# Fitting a nanobody to the helix and strand edge of a BON domain

A helix rich in alanine offers little to grip, while an exposed strand edge offers hydrogen bonds only to a partner in the proper register. The site considered here, on a BON domain-containing protein from Actinomycetes, puts these surfaces side by side, with arginines nearby. A nanobody therefore faces nonpolar surface, polar backbone and positive charge at once.

Target sequence: VGVVARRDLLRTLLHDDDVIAAKVRALLDDYAGSRRRWTVEVTGGAVVIGGEFADAAERAVVAALAHTAAGVTDVSLRPATGVRLGWDD

Starting nanobody: QVQLQESGGGLVQAGGSLRLSCAASGRTSSIEAMGWFRQAPGKEREFVATILVKSGGTYYTDSVKGRFTISRDNAKNTVYLQMNSLKPDDTAVYYCAALANVSDDPYYYSYKYYWGQGTQVTVSS

A model of the two together, with the target as the first chain:
Amino acid sequence: VGVVARRDLLRTLLHDDDVIAAKVRALLDDYAGSRRRWTVEVTGGAVVIGGEFADAAERAVVAALAHTAAGVTDVSLRPATGVRLGWDD
Amino acid sequence: QVQLQESGGGLVQAGGSLRLSCAASGRTSSIEAMGWFRQAPGKEREFVATILVKSGGTYYTDSVKGRFTISRDNAKNTVYLQMNSLKPDDTAVYYCAALANVSDDPYYYSYKYYWGQGTQVTVSS
Repeated sequence: VGVVARRDLLRTLLHDDDVIAAKVRALLDDYAGSRRRWTVEVTGGAVVIGGEFADAAERAVVAALAHTAAGVTDVSLRPATGVRLGWDD
Repeated sequence: QVQLQESGGGLVQAGGSLRLSCAASGRTSSIEAMGWFRQAPGKEREFVATILVKSGGTYYTDSVKGRFTISRDNAKNTVYLQMNSLKPDDTAVYYCAALANVSDDPYYYSYKYYWGQGTQVTVSS
């Protein structure tokens, strides 16, 4: 790596799905510790986090934290019940 | 579909204060949270603060608690970051972010962050 622009490119190339998932897991563990058993799946930078969410505030925090990981393009949250949870309709 | 414009960055001496502003436009009804991230040279972008639109709940990274305050203008889609007791380590480009609910599936909550262009904050010793 010889220049700042090339360094930035190399950082992009280092963001594979396994690396993204590990970063997201670490952020969620730091936030919630053992209080939650969230699953994390990453495909092409798209993150799906499954499990129980206390309320809309926790969902927003979880989504915000997941987006802090480099390489994340999208975040979806899958509630454990699969029941619609107040989605705007 | 959401556009963000930051302002208020600049050069300030350690111990000083700055107030950043971020105005959202576009499809703002989908915004559920607004916040600030920062990126220092050679480091990854890091979370700073967020405010939830409906509840007004606020969350901060540990290094800024007690020094930074996020708030939102009730009139419209503008979020502020009041930064007090600034330290050289706070030097970074600060990005406004808006978390939009873009769900189109009844069983998933889908979110997208929209980002501003960033505003430079430089804290001199």

All structures and effects on binding described here are computed predictions, not laboratory measurements. Residues are numbered sequentially along each chain, without an antibody numbering scheme, and belong to the binder unless marked as the target's.

In the starting model, CDR3 runs along the strand edge, where Y109 and Y111 form backbone hydrogen bonds with target L77 and V75. L99 and Y113 of CDR3, L52 and Y59 of CDR2, and framework F37 cover the helical surface from target A57 to T68. Framework E44 forms a salt bridge with target K23. Each variant is built on the current lead, the best design so far, beginning with this one.

## CDR3 at the strand edge and adjoining helix

The first variant combines Y59A with Y108W, and the predicted effect on binding is strongly unfavorable. In the current lead, Y59 rests on target V61, while Y108 lies against target R78 and hydrogen-bonds to it. Alanine removes a ring, and tryptophan replaces the phenol with a larger indole. The variant cannot be placed reliably on the target, and this comparison alone does not separate the two substitutions.

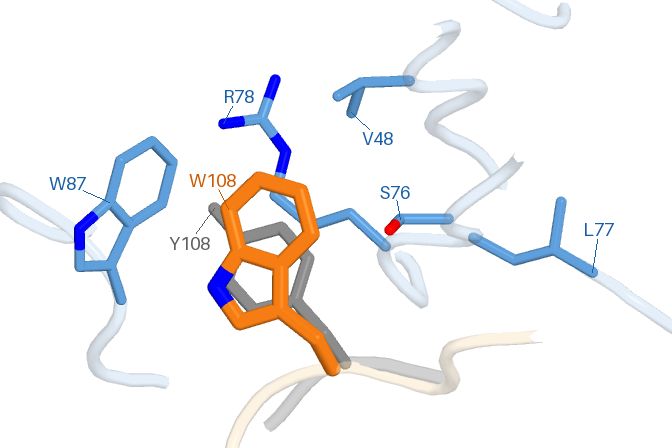
Y108W near target V48, S76, L77, R78 and W87, with the old side chain in gray, the new one in orange and target residues in blue. These views use one predicted model apiece and draw its polar contacts as dashes; the text counts only contacts that most of the models share.

In the calculation, L99W with Y108N appears to compromise binding. L99 lies over target A60 and A63, whose methyl groups allow a close approach to the helix. Tryptophan may be too bulky there, and asparagine may be too short to cover target R78 as Y108 does. With no dependable model of the complex, both explanations remain conjecture.

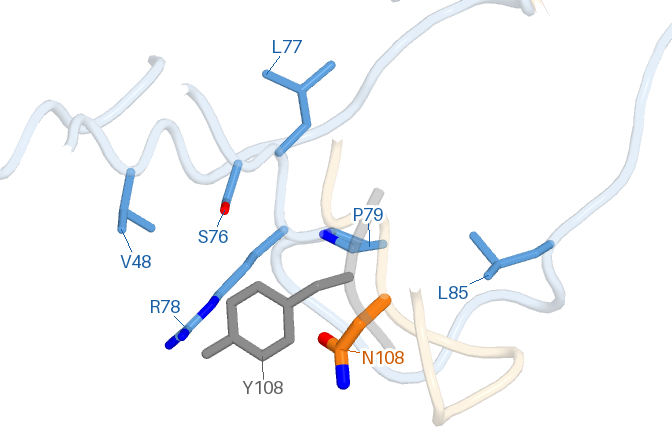
Y108N beside target V48, S76, L77 and R78.

Compared with the current lead, the binder carrying Y109N and K112D shows a large loss of predicted affinity. The Y109 side chain sits among target R59, L77, P79 and L85, whereas K112 only grazes target H67. The new contacts are uncertain. Removal of the well-surrounded ring is a plausible cause, although the charge reversal could also contribute.

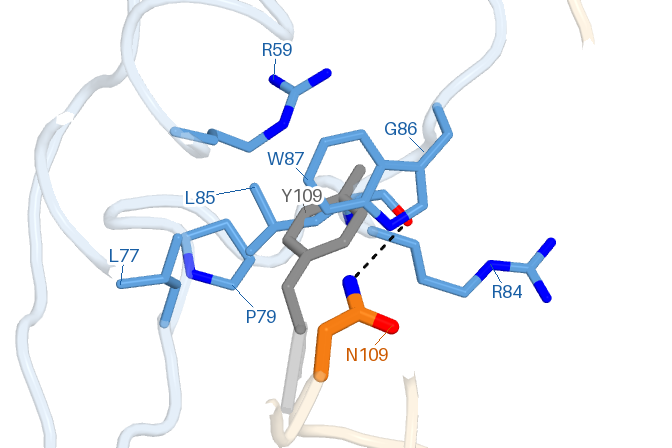
Y109N among target R59, L77, P79 and L85.

With Y109R alone, predicted binding deteriorates sharply, and no convincing bound arrangement emerges. Arginine retains the backbone groups that pair with target L77, so the difficulty probably begins with the side chain. It trades an aromatic ring for a flexible chain and could bring positive charge close to target R59.

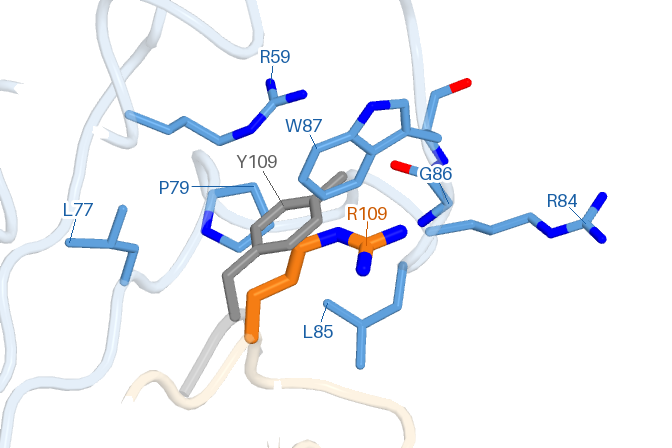
Y109R with target R59, L77, P79 and R84.

If the binder acquires L99V and Y107N, the complex is expected to be much less stable. Valine has less reach than leucine toward target A60 and A63, and Y107 only brushes target L77, R78 and P79. These modest contacts do not readily explain so large a loss. A change in CDR3 shape is possible, but the variant's position is too uncertain to tell.

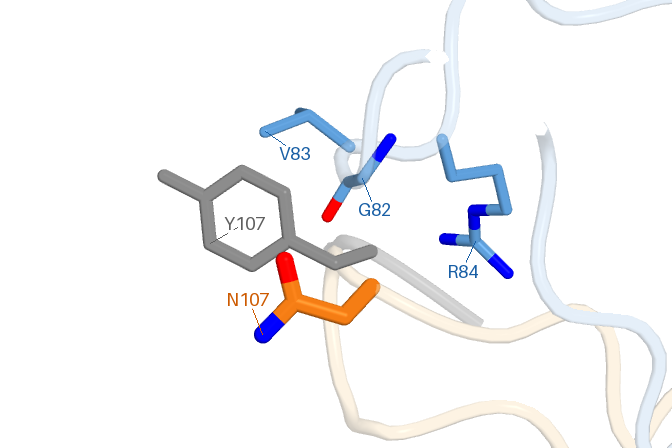
Y107N near target G82, V83 and R84.

For Y109E together with Y111I, the computed verdict is strongly unfavorable. Both strand-pairing residues lose their rings, including the one at 111 that bridges target A63 and L77, and the binder finds no well-defined seat. Glutamate might seem a natural partner for target R59, but any such attraction appears insufficient in this combination.

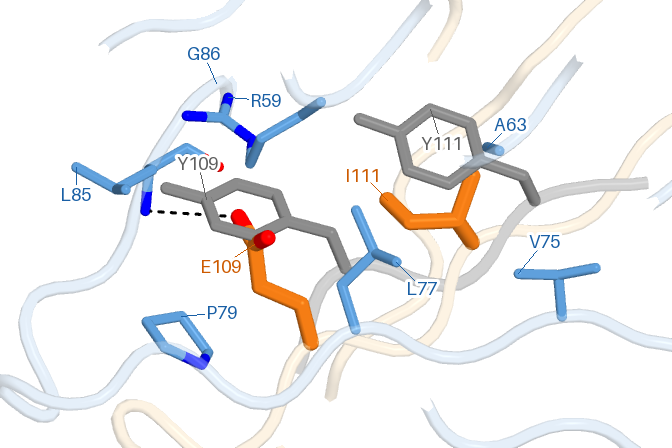
Y109E and Y111I with target R59, A63, V75, L77 and P79.

D105T appears neutral for predicted binding. Neither aspartate nor threonine at this CDR3 position keeps a lasting contact with the target. Elsewhere, F37 loses its packing against target T68 and Y109 its packing against target L85, apparently at little net cost. As with the other variants so far, the starting design remains the current lead.

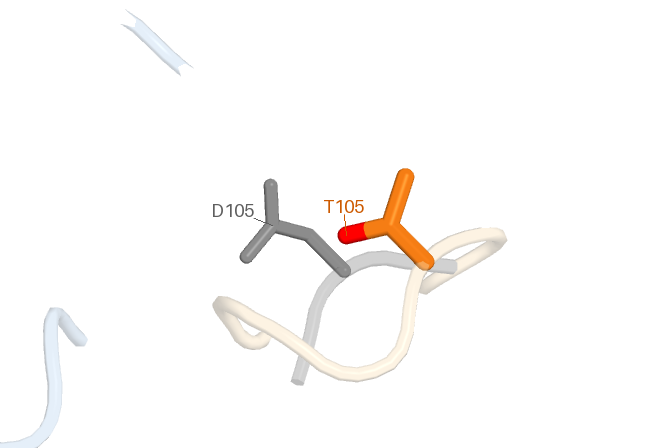
D105T, with the old binder laid onto the new pose and no target residue close enough to draw.

Against the current lead, the binder carrying only Y108W shows essentially no change in predicted affinity, and it is not kept. The hydrogen bond to target R78 disappears, but the indole spreads across target V48, S76 and R78, so broader packing may compensate. This result also points to Y59A as the likely liability in the first variant, alone or through the combination.

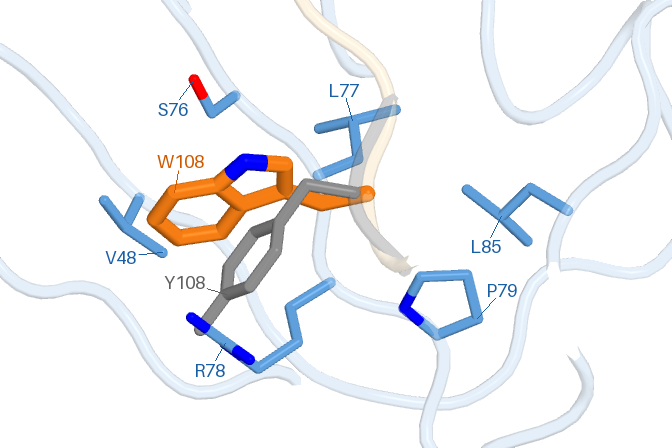
Y108W against target V48, S76 and R78.

## The helical face and the neighboring strand

With Y59R and Y113K, modelled binding deteriorates. The original rings cover target V61 and target A64 and H67, respectively. Both replacements put positive charge over a largely nonpolar surface, where shedding water would probably be costly. The variant has no trustworthy placement, and neither substitution can be blamed individually.

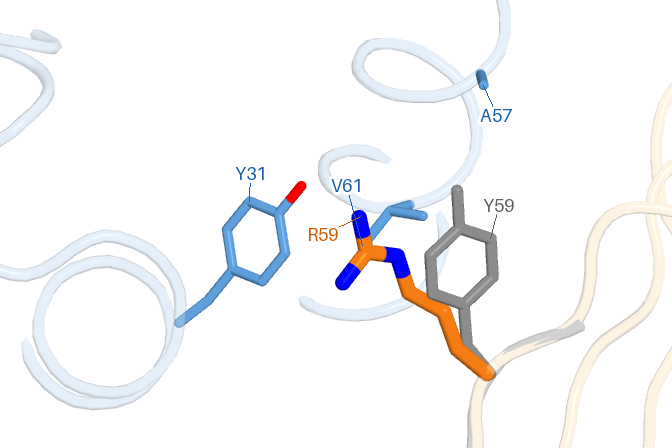
Y59R near target Y31, A57 and V61, with the variant laid onto the earlier design's pose.

Should the binder take on Y59G and Y107V, the complex is predicted to be less stable. Glycine leaves no side chain to meet target V61, and valine shortens a residue that only skims the strand. The new geometry is unresolved. Every variant so far that removes Y59 fares worse, which suggests that its ring is useful, although each carries a second substitution.

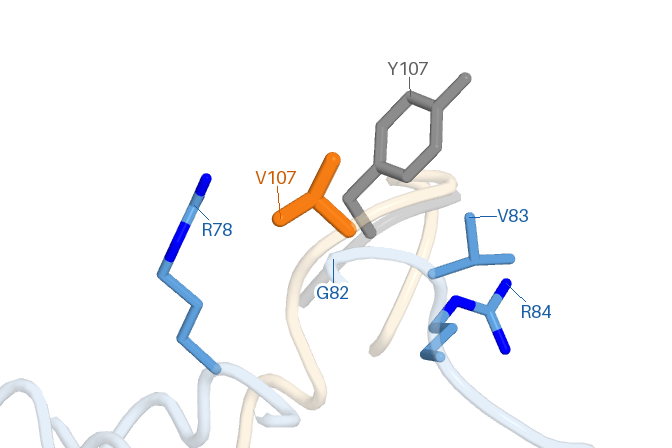
Y107V with target R78, G82, V83 and R84.

Y108R is evaluated on its own, and the prediction is neutral, leaving the current lead in place. The tyrosine's packing and hydrogen bond with target R78 give way to a close approach of two positive charges. Repulsion might be expected, but water may screen the pair, and flexible arginines can adjust to one another.

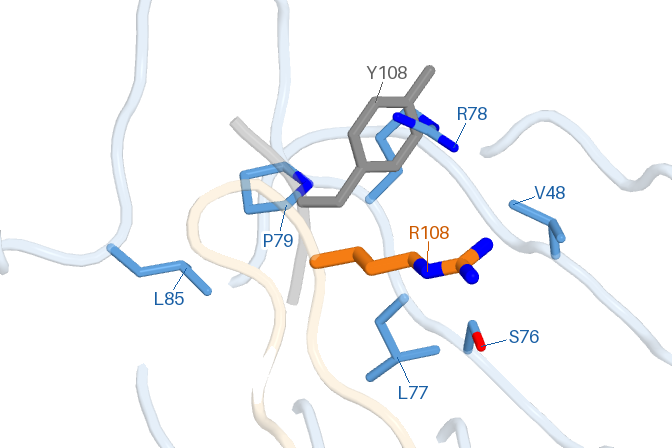
Y108R beside target V48, S76 and R78.

According to the model, L99N appears to leave binding about the same, and it is not adopted. Leucine packs against target A60 and A63, whereas asparagine hardly reaches them. That packing therefore seems dispensable. The earlier losses involving L99W and L99V may instead reflect bulk, branching near the backbone or the accompanying substitutions.

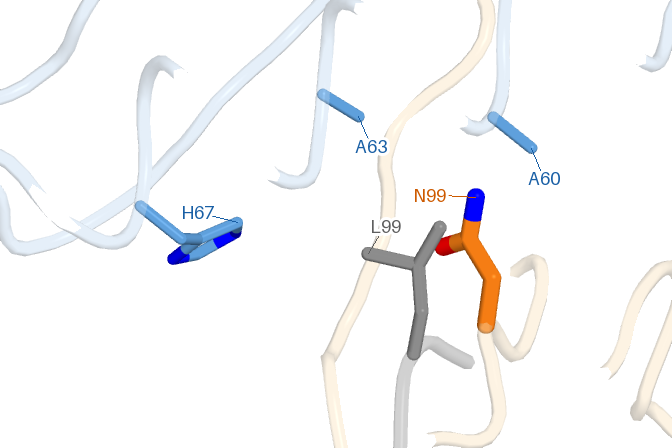
L99N facing target A60, A63 and H67.

Relative to the current lead, the variant with D105Y and Y111P shows a large drop in computed affinity. D105 has no persistent partner, but Y111 touches target A63 and L77 and pairs with the backbone of target V75. Proline lacks both the ring and an amide hydrogen, and it restricts backbone geometry. Disrupted strand pairing is a reasonable inference, though no reliable complex is obtained and D105Y is not tested separately.

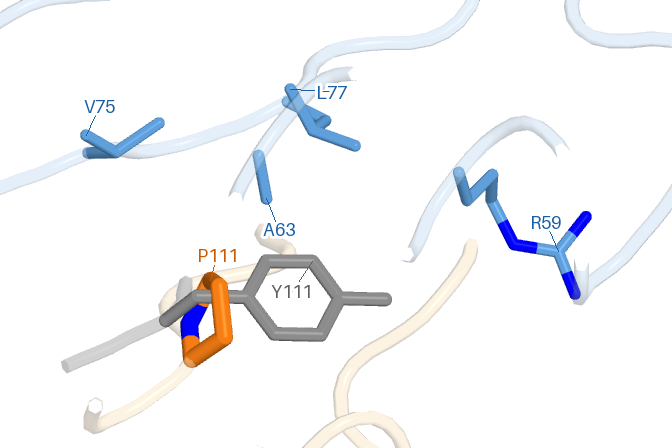
Y111P among target R59, A63, V75 and L77.

With Y109T, predicted binding weakens. Threonine generally suits strands, but it is too small to fill the tyrosine's place among target R59, L77, P79 and L85, and the binder's placement becomes uncertain. Together with the asparagine, arginine and glutamate variants, this suggests that the position needs a broad aromatic surface.

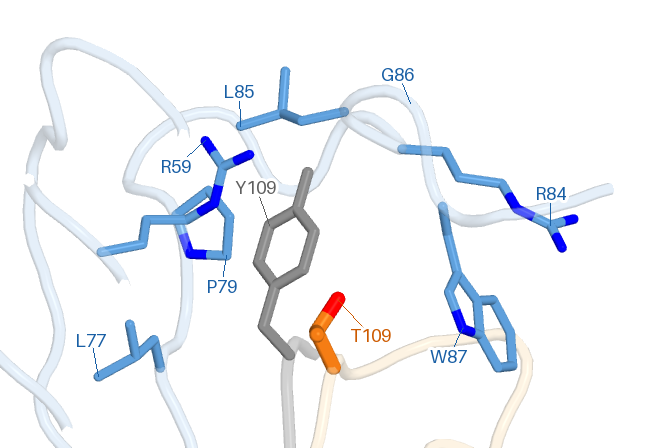
Y109T near target R59, L77, P79 and L85, with the variant laid onto the earlier design's pose.

Once the binder acquires Y111R, the complex is expected to be far less stable. Its new contacts cannot be assigned with confidence. Arginine can still make backbone hydrogen bonds, so this single substitution implicates the side chain: the nonpolar surface of target A63 and L77 probably accommodates a ring much better than a charge.

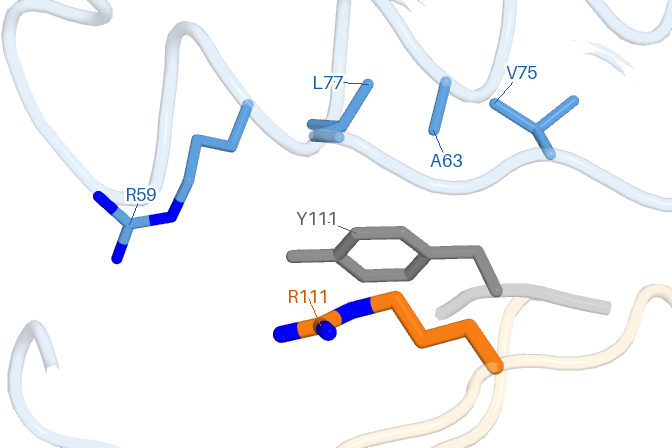
Y111R near target R59, A63, V75 and L77, with the variant laid onto the earlier design's pose.

## The CDR3 flanks and CDR1

S103D and Y113M are evaluated together, and the predicted effect is favorable, making this variant the current lead. Methionine covers target A64 and H67 as tyrosine did, and its flexible, nonpolar chain may fit the helix more easily. Position 103 has no stable contact before or after.

Other contacts shift, however. D104 gains a salt bridge to target R84, P106 forms a backbone hydrogen bond with that same residue, and Y107 settles against target V83, while Y108 loses its hydrogen bond to target R78. Engagement of this target loop may explain the gain, but neither substitution can take sole credit.

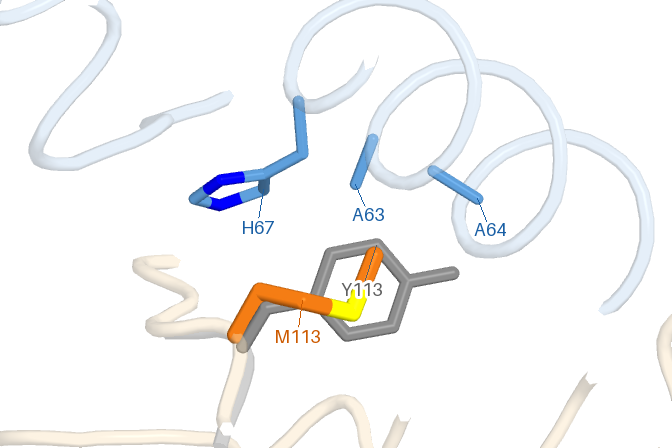
Y113M against target A63, A64 and H67.

Added to this new lead, I31T appears to boost predicted binding greatly and is carried forward. Neither isoleucine nor threonine at this CDR1 position makes a sustained target contact. The salt bridge to target R84 passes from D104 to D103, D104 stops packing against target W87, and Y108 regains its hydrogen bond to target R78. The smaller, more polar residue may influence how CDR3 sits, but the contacts do not establish a mechanism.

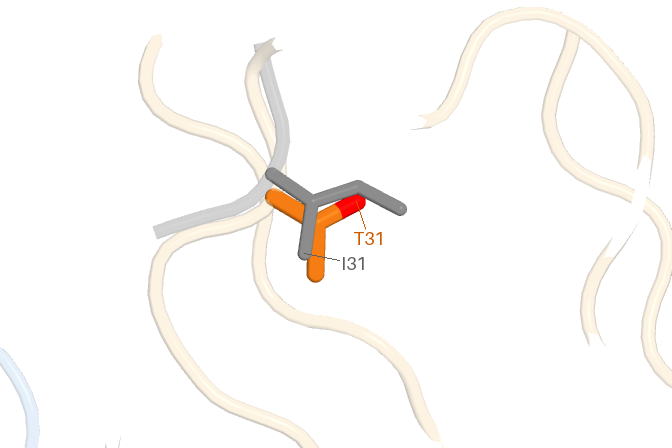
I31T, with no target residue close enough to draw.

Compared with the current lead, the binder carrying D103S and M113L shows a large loss of predicted affinity and is set aside. Serine gives up the packing and salt bridge with target R84 and only grazes target W87. Leucine keeps contact with target H67 but not A64, perhaps because its branched chain cannot follow the helix as methionine does. Framework R45 also loses a hydrogen bond to the backbone of target H67, although Y109 gains packing against target L77.

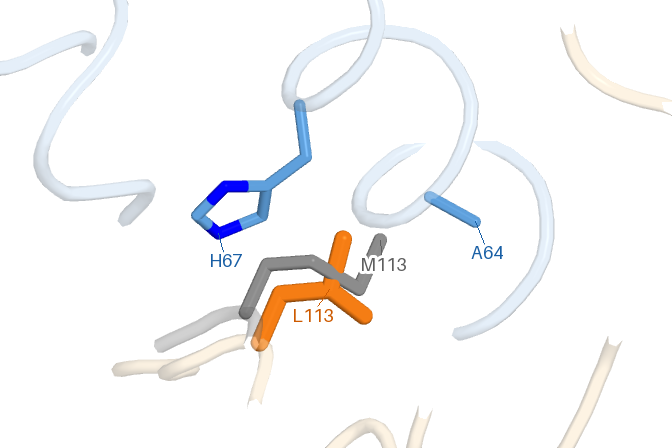
M113L beside target A64 and H67.

With N101T and D103S, predicted binding improves, and both substitutions are retained. Position 101 in CDR3 has no steady partner as either residue, and S103 merely brushes target R84 in place of the salt bridge. Y59 gains contact with target L65, while P106 loses contact with target W87. These changes do not clearly explain the improvement. They do suggest that the salt bridge is dispensable and that M113L was the main liability in the preceding variant, although N101T could be compensating here.

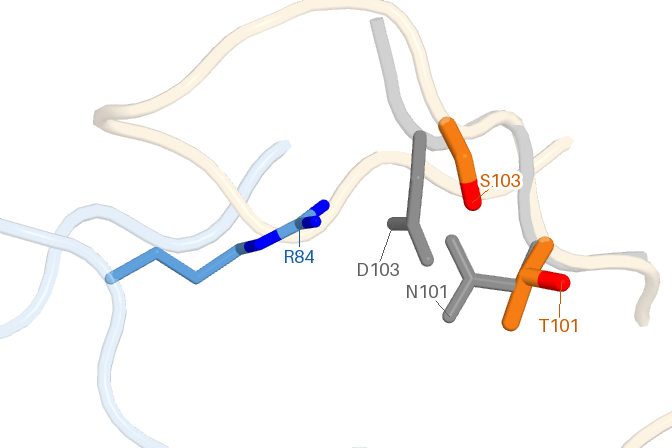
D103S and N101T with target R84.

## The interface as a whole

This last variant is the best design overall, with predicted binding far better than at the start. It carries I31T, N101T and Y113M, with position 103 restored to serine.

Final nanobody: QVQLQESGGGLVQAGGSLRLSCAASGRTSSTEAMGWFRQAPGKEREFVATILVKSGGTYYTDSVKGRFTISRDNAKNTVYLQMNSLKPDDTAVYYCAALATVSDDPYYYSYKMYWGQGTQVTVSS

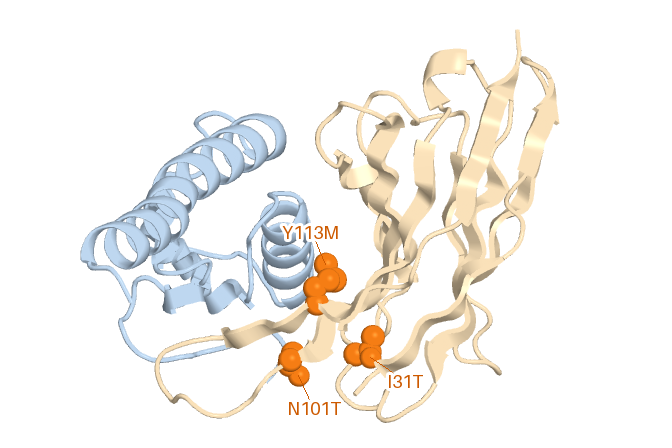
The whole final complex, with the target in pale blue, the binder in pale orange and side chains that differ from the start as orange spheres.

The predictions favor a binder that pairs with the target's strand edge and keeps tyrosines at 109 and 111. Their backbones bond to target L77 and V75, while their rings cover the surface between strand and helix. Alongside them, S110 hydrogen-bonds to target S76, and residues 106 to 109 engage the target loop from G82 to L85.

Over the helical face, the models favor uncharged packing groups: Y59 against target Y31, V61 and L65, and methionine at 113 against target A64 and H67, though the evidence for both comes from paired substitutions. F37, F47 and L52 extend this cover, with E44 and R45 adding polar contacts. Away from direct contact, threonine is preferred to isoleucine at 31.

There is some freedom at 108, which accepts tryptophan or arginine, at 99, which accepts asparagine, and at 105, which accepts threonine. The predictions argue most firmly against small or charged replacements for Y109 and against charge at 111. More tentatively, they discourage proline in the paired strand, removal of the Y59 ring, and leucine or lysine at 113.